User: How does this nanobody sit on its target, a DUF6957 family protein from Pseudomonas?

Target: MAAKTFPGKAFCVVKQWILIDLTVTPVEREKLTSLGLLPMTLFAHEIVLDSKGRFQSGMWVRSNFGKSFTEDYMFETKSTVYLLWGSGLRKEASIGAAFSMKAA

Starting design: QVQLVESGGGLVQAGGSLRLSCAASESISDFNFMGWFRQAPGPEREFVATILWALGLTYYRNSVKGRFTISRDNAKNTVYLQMNNMKPEDTAVYYCAAEDDDVSPSSELYDYWGQGTQVTVSS

Here is the predicted structure of the unmutated complex.
């Protein structure tokens, strides 16, 4: 399904996923929209399979901004269509929290 | 593959200023973050400052807030780090870094790294 809908684009099946609605200002929302982006990102505790072998199964992943979210299970970013397997969570967070801005 | 080239490092007296530049070899409009890390003698690089590219939002290590300013020039694919009121503890190799895609633990936090530029603050 995903490979036919998004030919040539990587797909990544994930479990224990969290869709994050980003807390943004109206100006920030307008800027994201102008770039074709959603104020959303994905964190998943477990990668099941990455179609292009970029990520190791069993590891976690944090996505870039979403471009689309369709059919309640296909979360598209620039490089990847994430296939949300099983149950997950939907949360709100600041950009800093969602992107794990670490001071080293 | 994107290449990052730092410049502007050198020797400065305490209280002085330096400006670092980092030019990217390709357009960086798709990057999540681009910014600076530094490594003093010791095992780990530490975060200094970054820009969230899509929104132009900036983030700083607490110890540099108010003294350092990160900025960008989109037309030149370049970020700058203006370092004011410098202290001996700012002495380090400063690395430009960029993140352009999704992150997993089998990869580094940032995907591309410059070669580093030495900054030395004399007391």
């Amino acid at each position: 399904m995903a490979a036919k809908t998004f030919p040539g684009k990587a797909f990544c099946v994930v479990k224990q996923w969290i869709l994050i609605d980003l807390t943004v200002t109206p100006v920030e929302r307008e800027k994201l929209t102008s770039l074709g982006l959603l104020p959303m990102t994905l964190f998943a505790h477990e990668i099941v399979l990455d179609s292009k072998g970029r990520f190791q199964s069993g590891m976690w992943v944090r996505s870039n901004f979403g471009k689309s979210f369709t059919e309640d299970y296909m979360f598209e970013t620039k490089s990847t269509v994430y296939l949300l397997w099983g149950s997950g969570l939907r949360k709100e967070a600041s950009i800093g929290a969602a992107f794990s801005m670490k001071a080293a | 593959q994107v290449q990052l080239v730092e410049s502007g490092g050198g020797l400065v007296q305490a209280g002085g200023s330096l400006r670092l530049s980092c030019a990217a070899s390709e357009s960086i409009s798709d990057f999540n973050f681009m910014g600076w890390f530094r490594q003093a003698p010791g095992p780990e690089r530490e975060f200094v400052a970054t820009i969230l590219w899509a929104l132009g939002l900036t983030y700083y290590r607490n110890s540099v807030k108010g003294r350092f300013t990160i900025s960008r020039d989109n037309a030149k694919n370049t970020v700058y780090l203006q370092m004011n009121n410098m202290k001996p503890e700012d002495t380090a190799v400063y690395y430009c870094a960029a993140e352009d895609d999704d992150v997993s633990p089998s990869s580094e936090l940032y995907d591309y790294w410059g070669q580093g530029t030495q900054v030395t603050v004399s007391s």

Model: Every structure here is a prediction, and every binding outcome is computed from one rather than measured. Numbering runs sequentially along each chain, not by an antibody scheme.

In the binder's CDR1, Asp30 forms a salt bridge with target Lys78, Asn32 hydrogen-bonds to target Asn64, and Phe33 rests on target Phe99 and Met101. In CDR2, Leu52 and Ala54 meet target Phe65, while Leu55 leans against a helix. CDR3 follows the target loop around Trp60, pairing backbone with backbone and placing its Glu99 against target Arg62.

User: Taking that as the reference, what happens with proline in place of the binder's Leu52 and tyrosine in place of Asp101?

Model: The variant ranks far worse. In the reference, Leu52 lies against target Phe65 and Ile95, and Asp101 hydrogen-bonds to target Ser79. Proline could strain CDR2 and tyrosine could crowd a polar site, but no reliable pose emerges to check either idea.

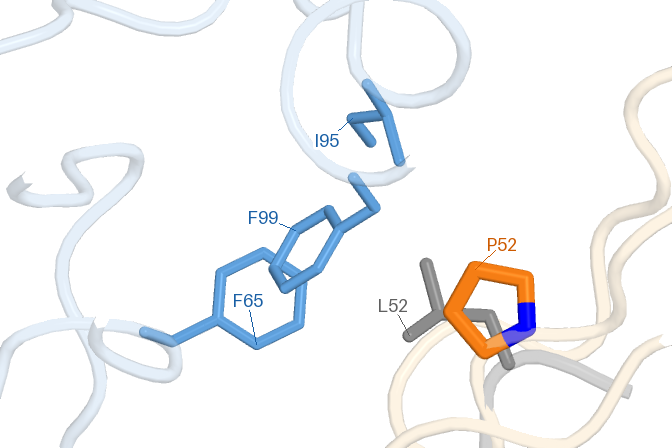
Proline (orange) in place of Leu52 (gray), with target Phe65, Ile95 and Phe99 in blue. Each close-up shows one of several predicted models, with close polar atoms joined by dashes; the description keeps to bonds found in a majority of the models.

User: What about tyrosine in place of Ala54 and phenylalanine in place of Leu55?

Model: Predicted binding is greatly reduced. Ala54 normally touches target Phe65, and Leu55 fits against target Glu28, Lys31 and Leu32. Two aromatic rings may be too bulky here, though the variant's placement is too uncertain to tell.

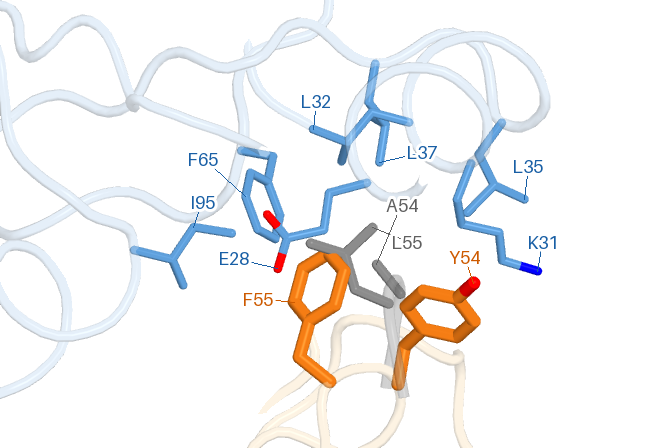
Tyrosine and phenylalanine in place of Ala54 and Leu55, near target Lys31, Leu32 and Phe65.

User: And asparagine in place of Leu52, with glycine in place of Ser106?

Model: The modelled interface deteriorates. Asn52 only grazes target Phe65 and misses Ile95, suggesting that a polar amide covers this hydrophobic patch poorly. Gly106 gives up faint contacts with target Arg54 and Gln56. Elsewhere, binder Phe31 gains contacts, but Asp30 loses its salt bridge to target Lys78.

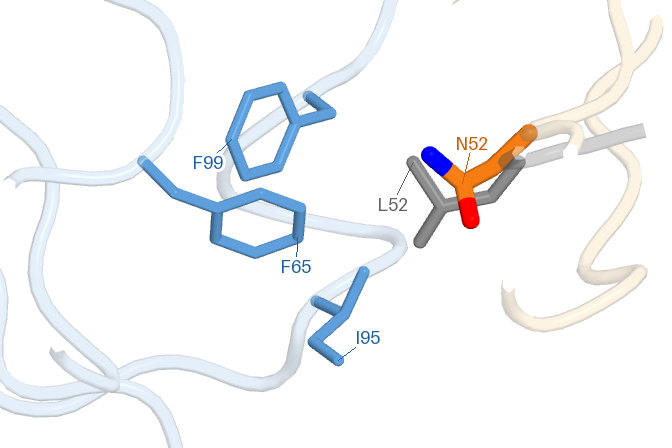
Asparagine in place of Leu52, beside target Phe65, Ile95 and Phe99.

User: How does phenylalanine in place of Leu52 fare with threonine in place of Ser104?

Model: Predicted affinity decreases sharply. The reference's Ser104 sits against target Phe55 and hydrogen-bonds to the backbone of target Trp60, while Leu52 covers the hydrophobic patch. Both swaps add bulk where space may be tight, but there is no dependable pose to inspect.

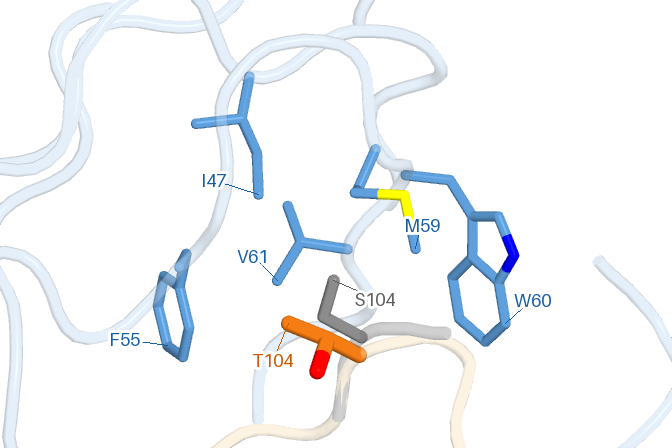
Threonine in place of Ser104, with target Phe55, Trp60 and Val61.

User: What comes of leucine in place of Asn32 and asparagine in place of Ser107?

Model: The modelled interface improves, and this variant becomes the reference. Binder Leu32 gives up a hydrogen bond to target Asn64 but stays against it, and also reaches target Phe65 and Phe99. Asn107 meets target Phe55, where serine had no lasting contact. Covering more aromatic surface plausibly helps, through either swap or both.

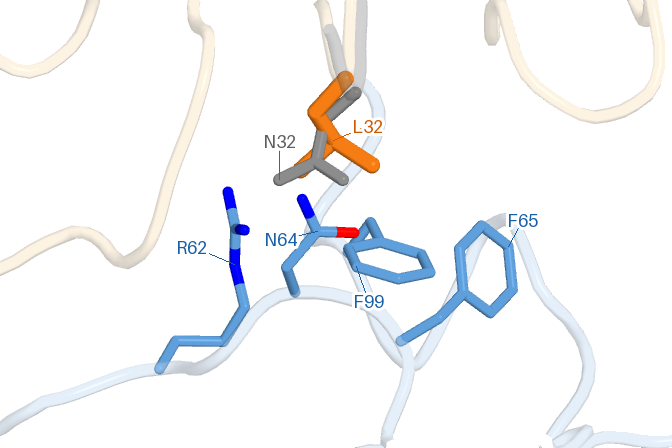
Leucine in place of Asn32, among target Asn64, Phe65 and Phe99.

User: From there, what about serine in place of Leu57 and glutamate in place of Asp102?

Model: It ranks worse. Asp102 hydrogen-bonds to the target's Thr77, Thr80, Tyr82 and Asn64 backbone. Glutamate keeps the Thr77 bond and adds one to target Ser79 but loses the rest, perhaps because it is too long. Ser57 also drops a light touch on target Ile95.

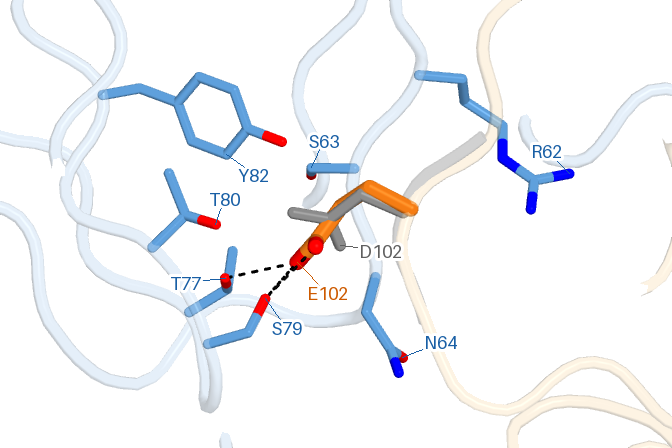
Glutamate in place of Asp102, near target Thr77, Ser79, Thr80 and Tyr82.

User: And glutamine in place of Glu99, with alanine in place of Asp102?

Model: Predicted binding is essentially unchanged, so the reference stays. The salt bridge to target Arg62 becomes a hydrogen bond, and Ala102 trades aspartate's polar network for contact with target Phe55. That network may be worth less than it looks, since burying a charge means stripping away its water.

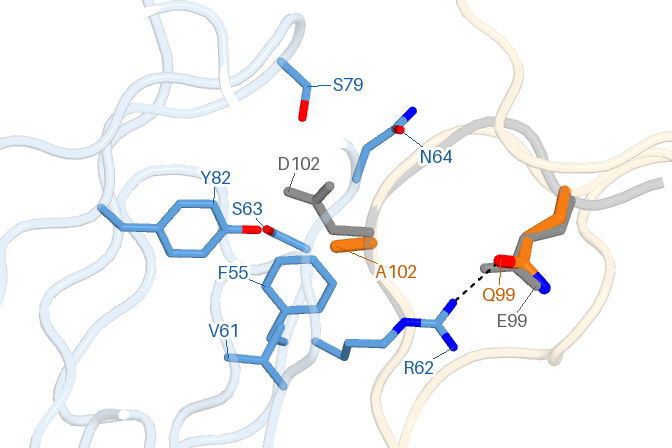
Glutamine and alanine in place of Glu99 and Asp102, with target Phe55, Arg62 and Tyr82.

User: What does tryptophan in place of Phe33 do alongside methionine in place of Leu52?

Model: The modelled interaction gets much weaker. Trp33 keeps target Phe99 but exchanges Met101 for Ile95, while Met52 keeps target Phe65 and loses Ile95. Binder Leu32 also comes off target Phe99. Both new residues are hydrophobic, so shape appears to matter as well.

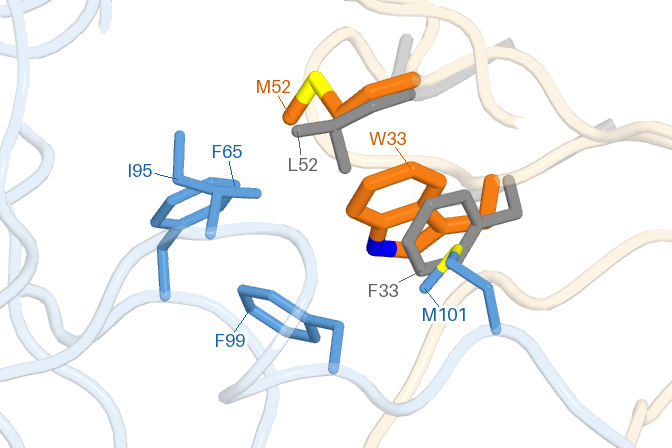
Tryptophan and methionine in place of Phe33 and Leu52, with target Phe65, Ile95, Phe99 and Met101.

User: How about glycine in place of Asp102 and serine back in place of Asn107?

Model: The variant ranks about level with the reference and is not carried forward. Gly102 replaces the side-chain network with a backbone hydrogen bond to target Arg62, and Ser107 lets go of target Phe55. Unless the effects cancel, neither replaced side chain seems essential.

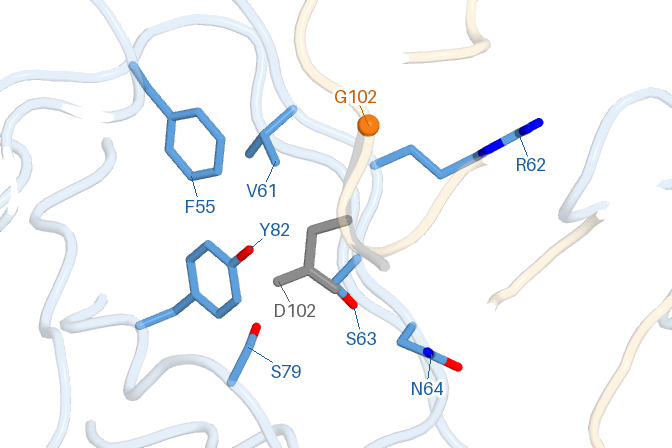
Glycine in place of Asp102, beside target Arg62, Ser63 and Tyr82.

User: What follows from isoleucine in place of Phe33 and glycine in place of Ser104?

Model: Predicted binding is strongly reduced. Ile33 reaches target Phe99 but not Met101. Gly104 loses the hydrogen bond to target Trp60 and only skims Phe55. Binder Leu52 and Val103 shed contacts too, suggesting that both parts of the interface loosen.

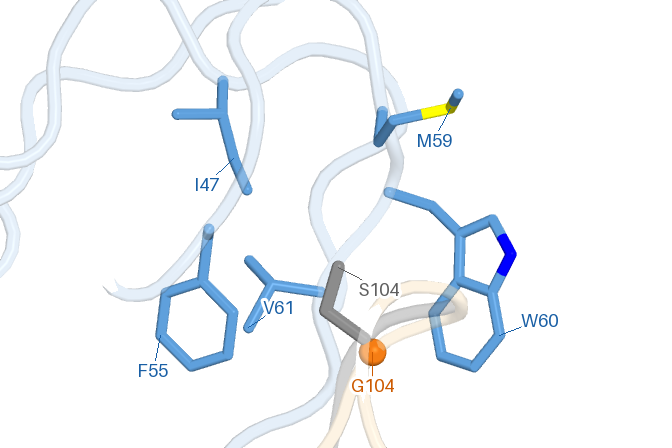
Glycine in place of Ser104, near target Phe55, Trp60 and Val61.

User: And serine in place of Thr50, with glutamate in place of Ser104?

Model: The modelled interface deteriorates severely. Ser50 only brushes target Met101, which threonine sits against, and Glu104 loses the bond to target Trp60. The binder shifts, and its Asp102 loses several contacts. A long, charged side chain may not fit where serine does.

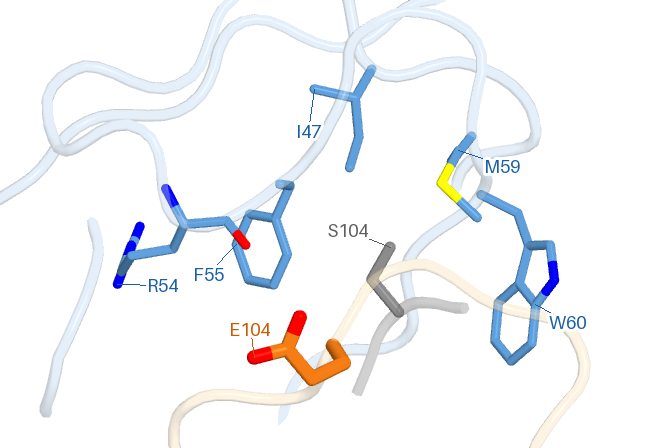
Glutamate in place of Ser104, with target Arg54, Phe55 and Trp60.

User: What about leucine in place of Tyr59 and threonine in place of Pro105?

Model: This one ranks far worse. Leu59 still contacts target Met101, as tyrosine does. Thr105 hardly reaches target Trp60, whereas proline rests on both it and Met59. Threonine's branched side chain may sit poorly there, though losing the tyrosine ring could also matter.

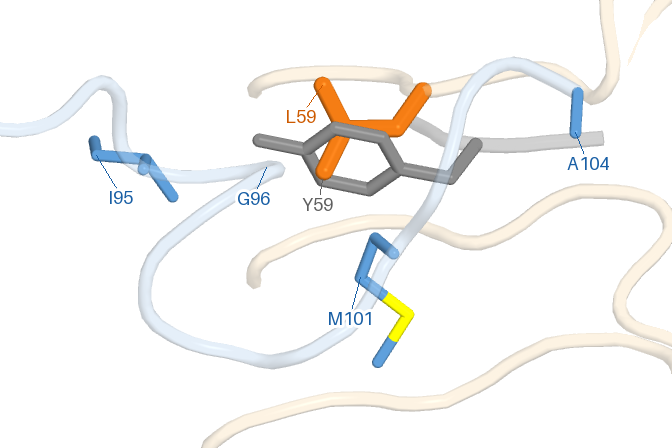
Leucine in place of Tyr59, near target Ile95, Gly96 and Met101.

User: How do proline in place of Ala54 and glutamine in place of Asp111 compare with the reference?

Model: Predicted affinity increases, and both swaps enter the reference. Pro54 keeps alanine's contact with target Phe65 and adds Leu37, and its ring may also steady CDR2. Position 111 has no consistent target contact before or after, but removing its charge could contribute indirectly.

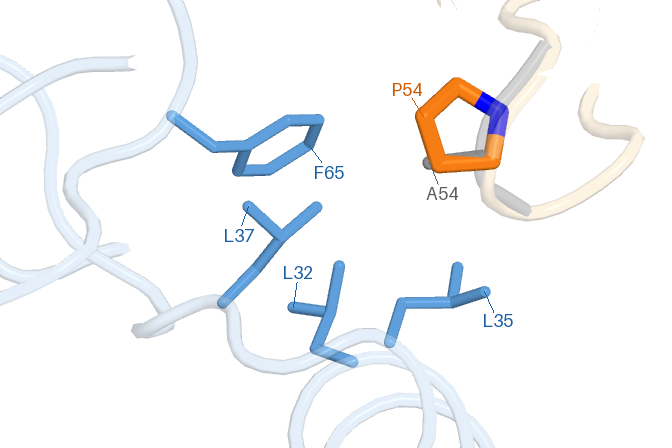
Proline in place of Ala54, with target Leu35, Leu37 and Phe65.

User: What happens with glutamate in place of Leu52 and tyrosine in place of Leu109?

Model: The modelled interaction gets weaker. Glu52 loses target Ile95 and scarcely meets Phe65, while Tyr109 gains a contact with target Trp60 that leucine lacks. The cost of a charge on the hydrophobic patch probably outweighs any gain.

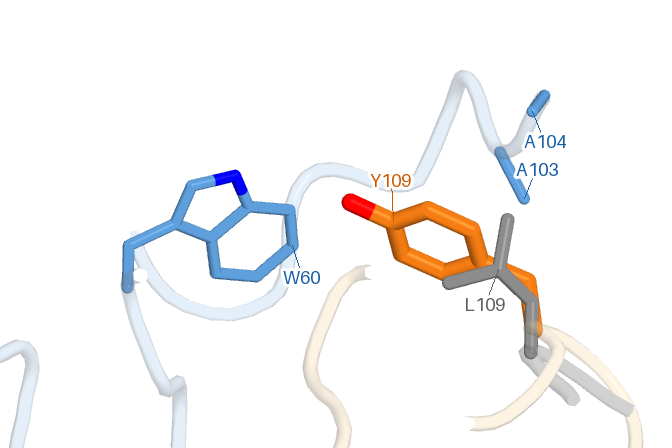
Tyrosine in place of Leu109, with target Trp60, Ala103 and Ala104.

User: And glutamate in place of Leu52 together with aspartate in place of Gly56?

Model: Predicted affinity decreases steeply. Glu52 again leaves the hydrophobic patch poorly covered, and binder Ser106 and Asn107 lose target Gln56 and Phe55. Asp56, like glycine, makes no stable target contact, so its share of the drop is unexplained.

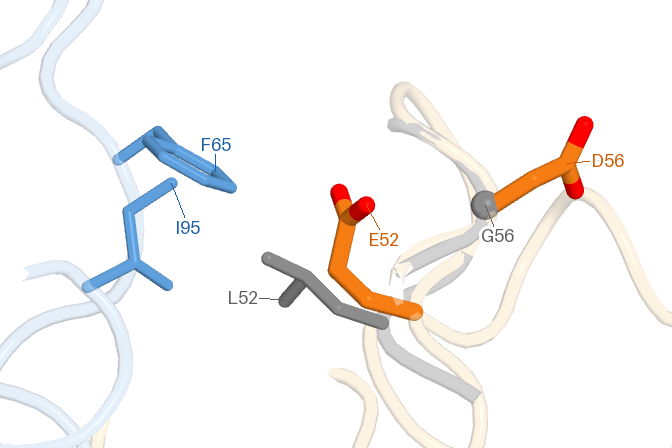
Glutamate and aspartate in place of Leu52 and Gly56, with target Phe65 and Ile95.

User: What about tyrosine in place of Phe33 and glycine in place of Asp102?

Model: Predicted binding is reduced. Tyr33 keeps target Phe99 and Met101, while Gly102 has only glancing contacts, without its earlier backbone bond to target Arg62. Glycine's tolerance in the earlier variant casts suspicion on the added hydroxyl, but the backgrounds differ and the cause remains open.

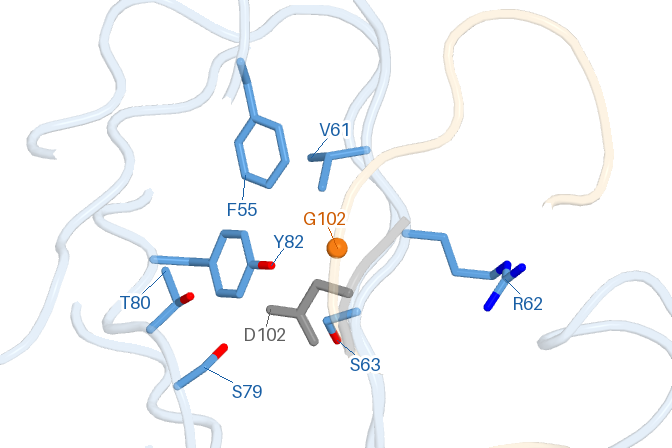
Glycine in place of Asp102, with target Phe55, Val61, Arg62 and Tyr82.

User: How does serine in place of Pro105 fare with tyrosine in place of Leu109?

Model: The modelled interaction gets stronger, making this the reference. Ser105 keeps proline's contacts with target Met59 and Trp60 and adds hydrogen bonds to the Trp60 backbone. Unlike proline, serine has a backbone NH and a hydroxyl to offer. Tyr109 again settles against that tryptophan, so either swap may contribute.

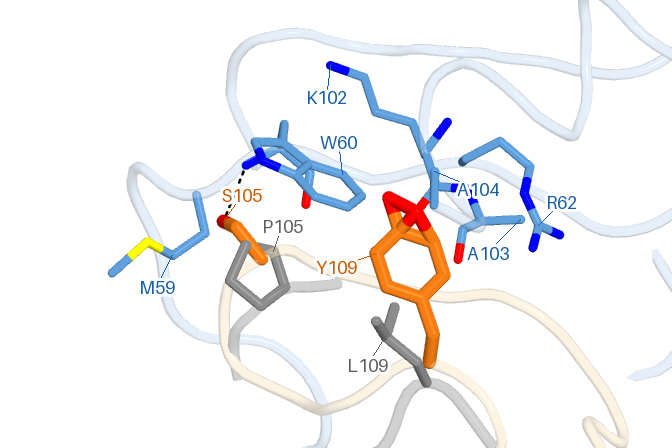
Serine and tyrosine in place of Pro105 and Leu109, near target Met59 and Trp60.

User: And isoleucine in place of Asp102, with methionine in place of Tyr109?

Model: It ranks much worse. Ile102 touches target Phe55 instead of making aspartate's hydrogen bonds, Met109 loses target Trp60, and binder Leu52 slips off target Ile95. Since alanine can be tolerated at 102, isoleucine's bulk or the missing tyrosine seems a likelier cause than the lost bonds alone.

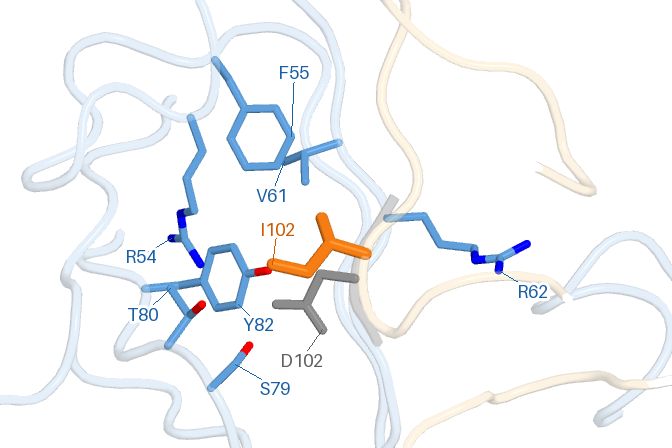
Isoleucine in place of Asp102, among target Phe55, Arg62 and Tyr82.

User: Which design comes out best, and what does this target want from a binder?

Model: The best carries Leu32, Pro54, Ser105, Asn107, Tyr109 and Gln111. It ranks far better than the start, and its interface is confidently predicted.

Final design: QVQLVESGGGLVQAGGSLRLSCAASESISDFLFMGWFRQAPGPEREFVATILWPLGLTYYRNSVKGRFTISRDNAKNTVYLQMNNMKPEDTAVYYCAAEDDDVSSSNEYYQYWGQGTQVTVSS

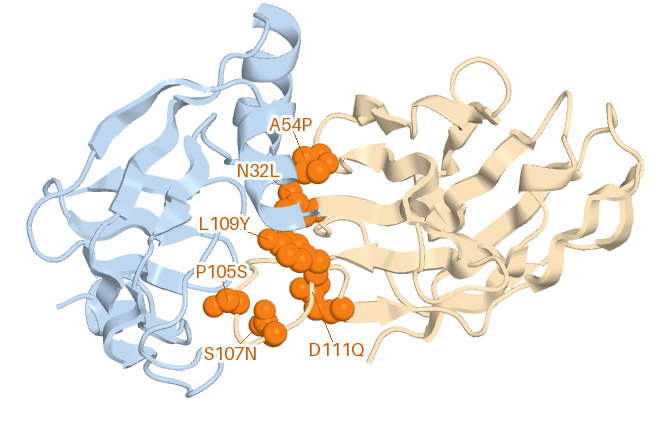
The final complex, with the target pale blue, the binder pale orange and side chains that differ from the start as orange spheres.

The swaps come in pairs, so single-position preferences are inferences. The predictions favor closely fitted hydrophobic side chains over the target's Phe65, Ile95 and Phe99: the binder's Leu32, Phe33, Leu52 and a compact Pro54, with Leu55 against the neighboring helix. Every variant replacing Leu52 or Phe33 ranks worse, even with another hydrophobic residue.

Along the target's Trp60 loop, they favor small hydrogen-bonding serines at binder positions 104 and 105, the backbone pairing of Val103, and an aromatic ring at 109. Binder position 102 suits aspartate and can tolerate something smaller. The changes to avoid, by these predictions, are polarity or charge at 52, paired aromatics at 54 and 55, longer or bulkier side chains at 102, and replacing the serine at 104.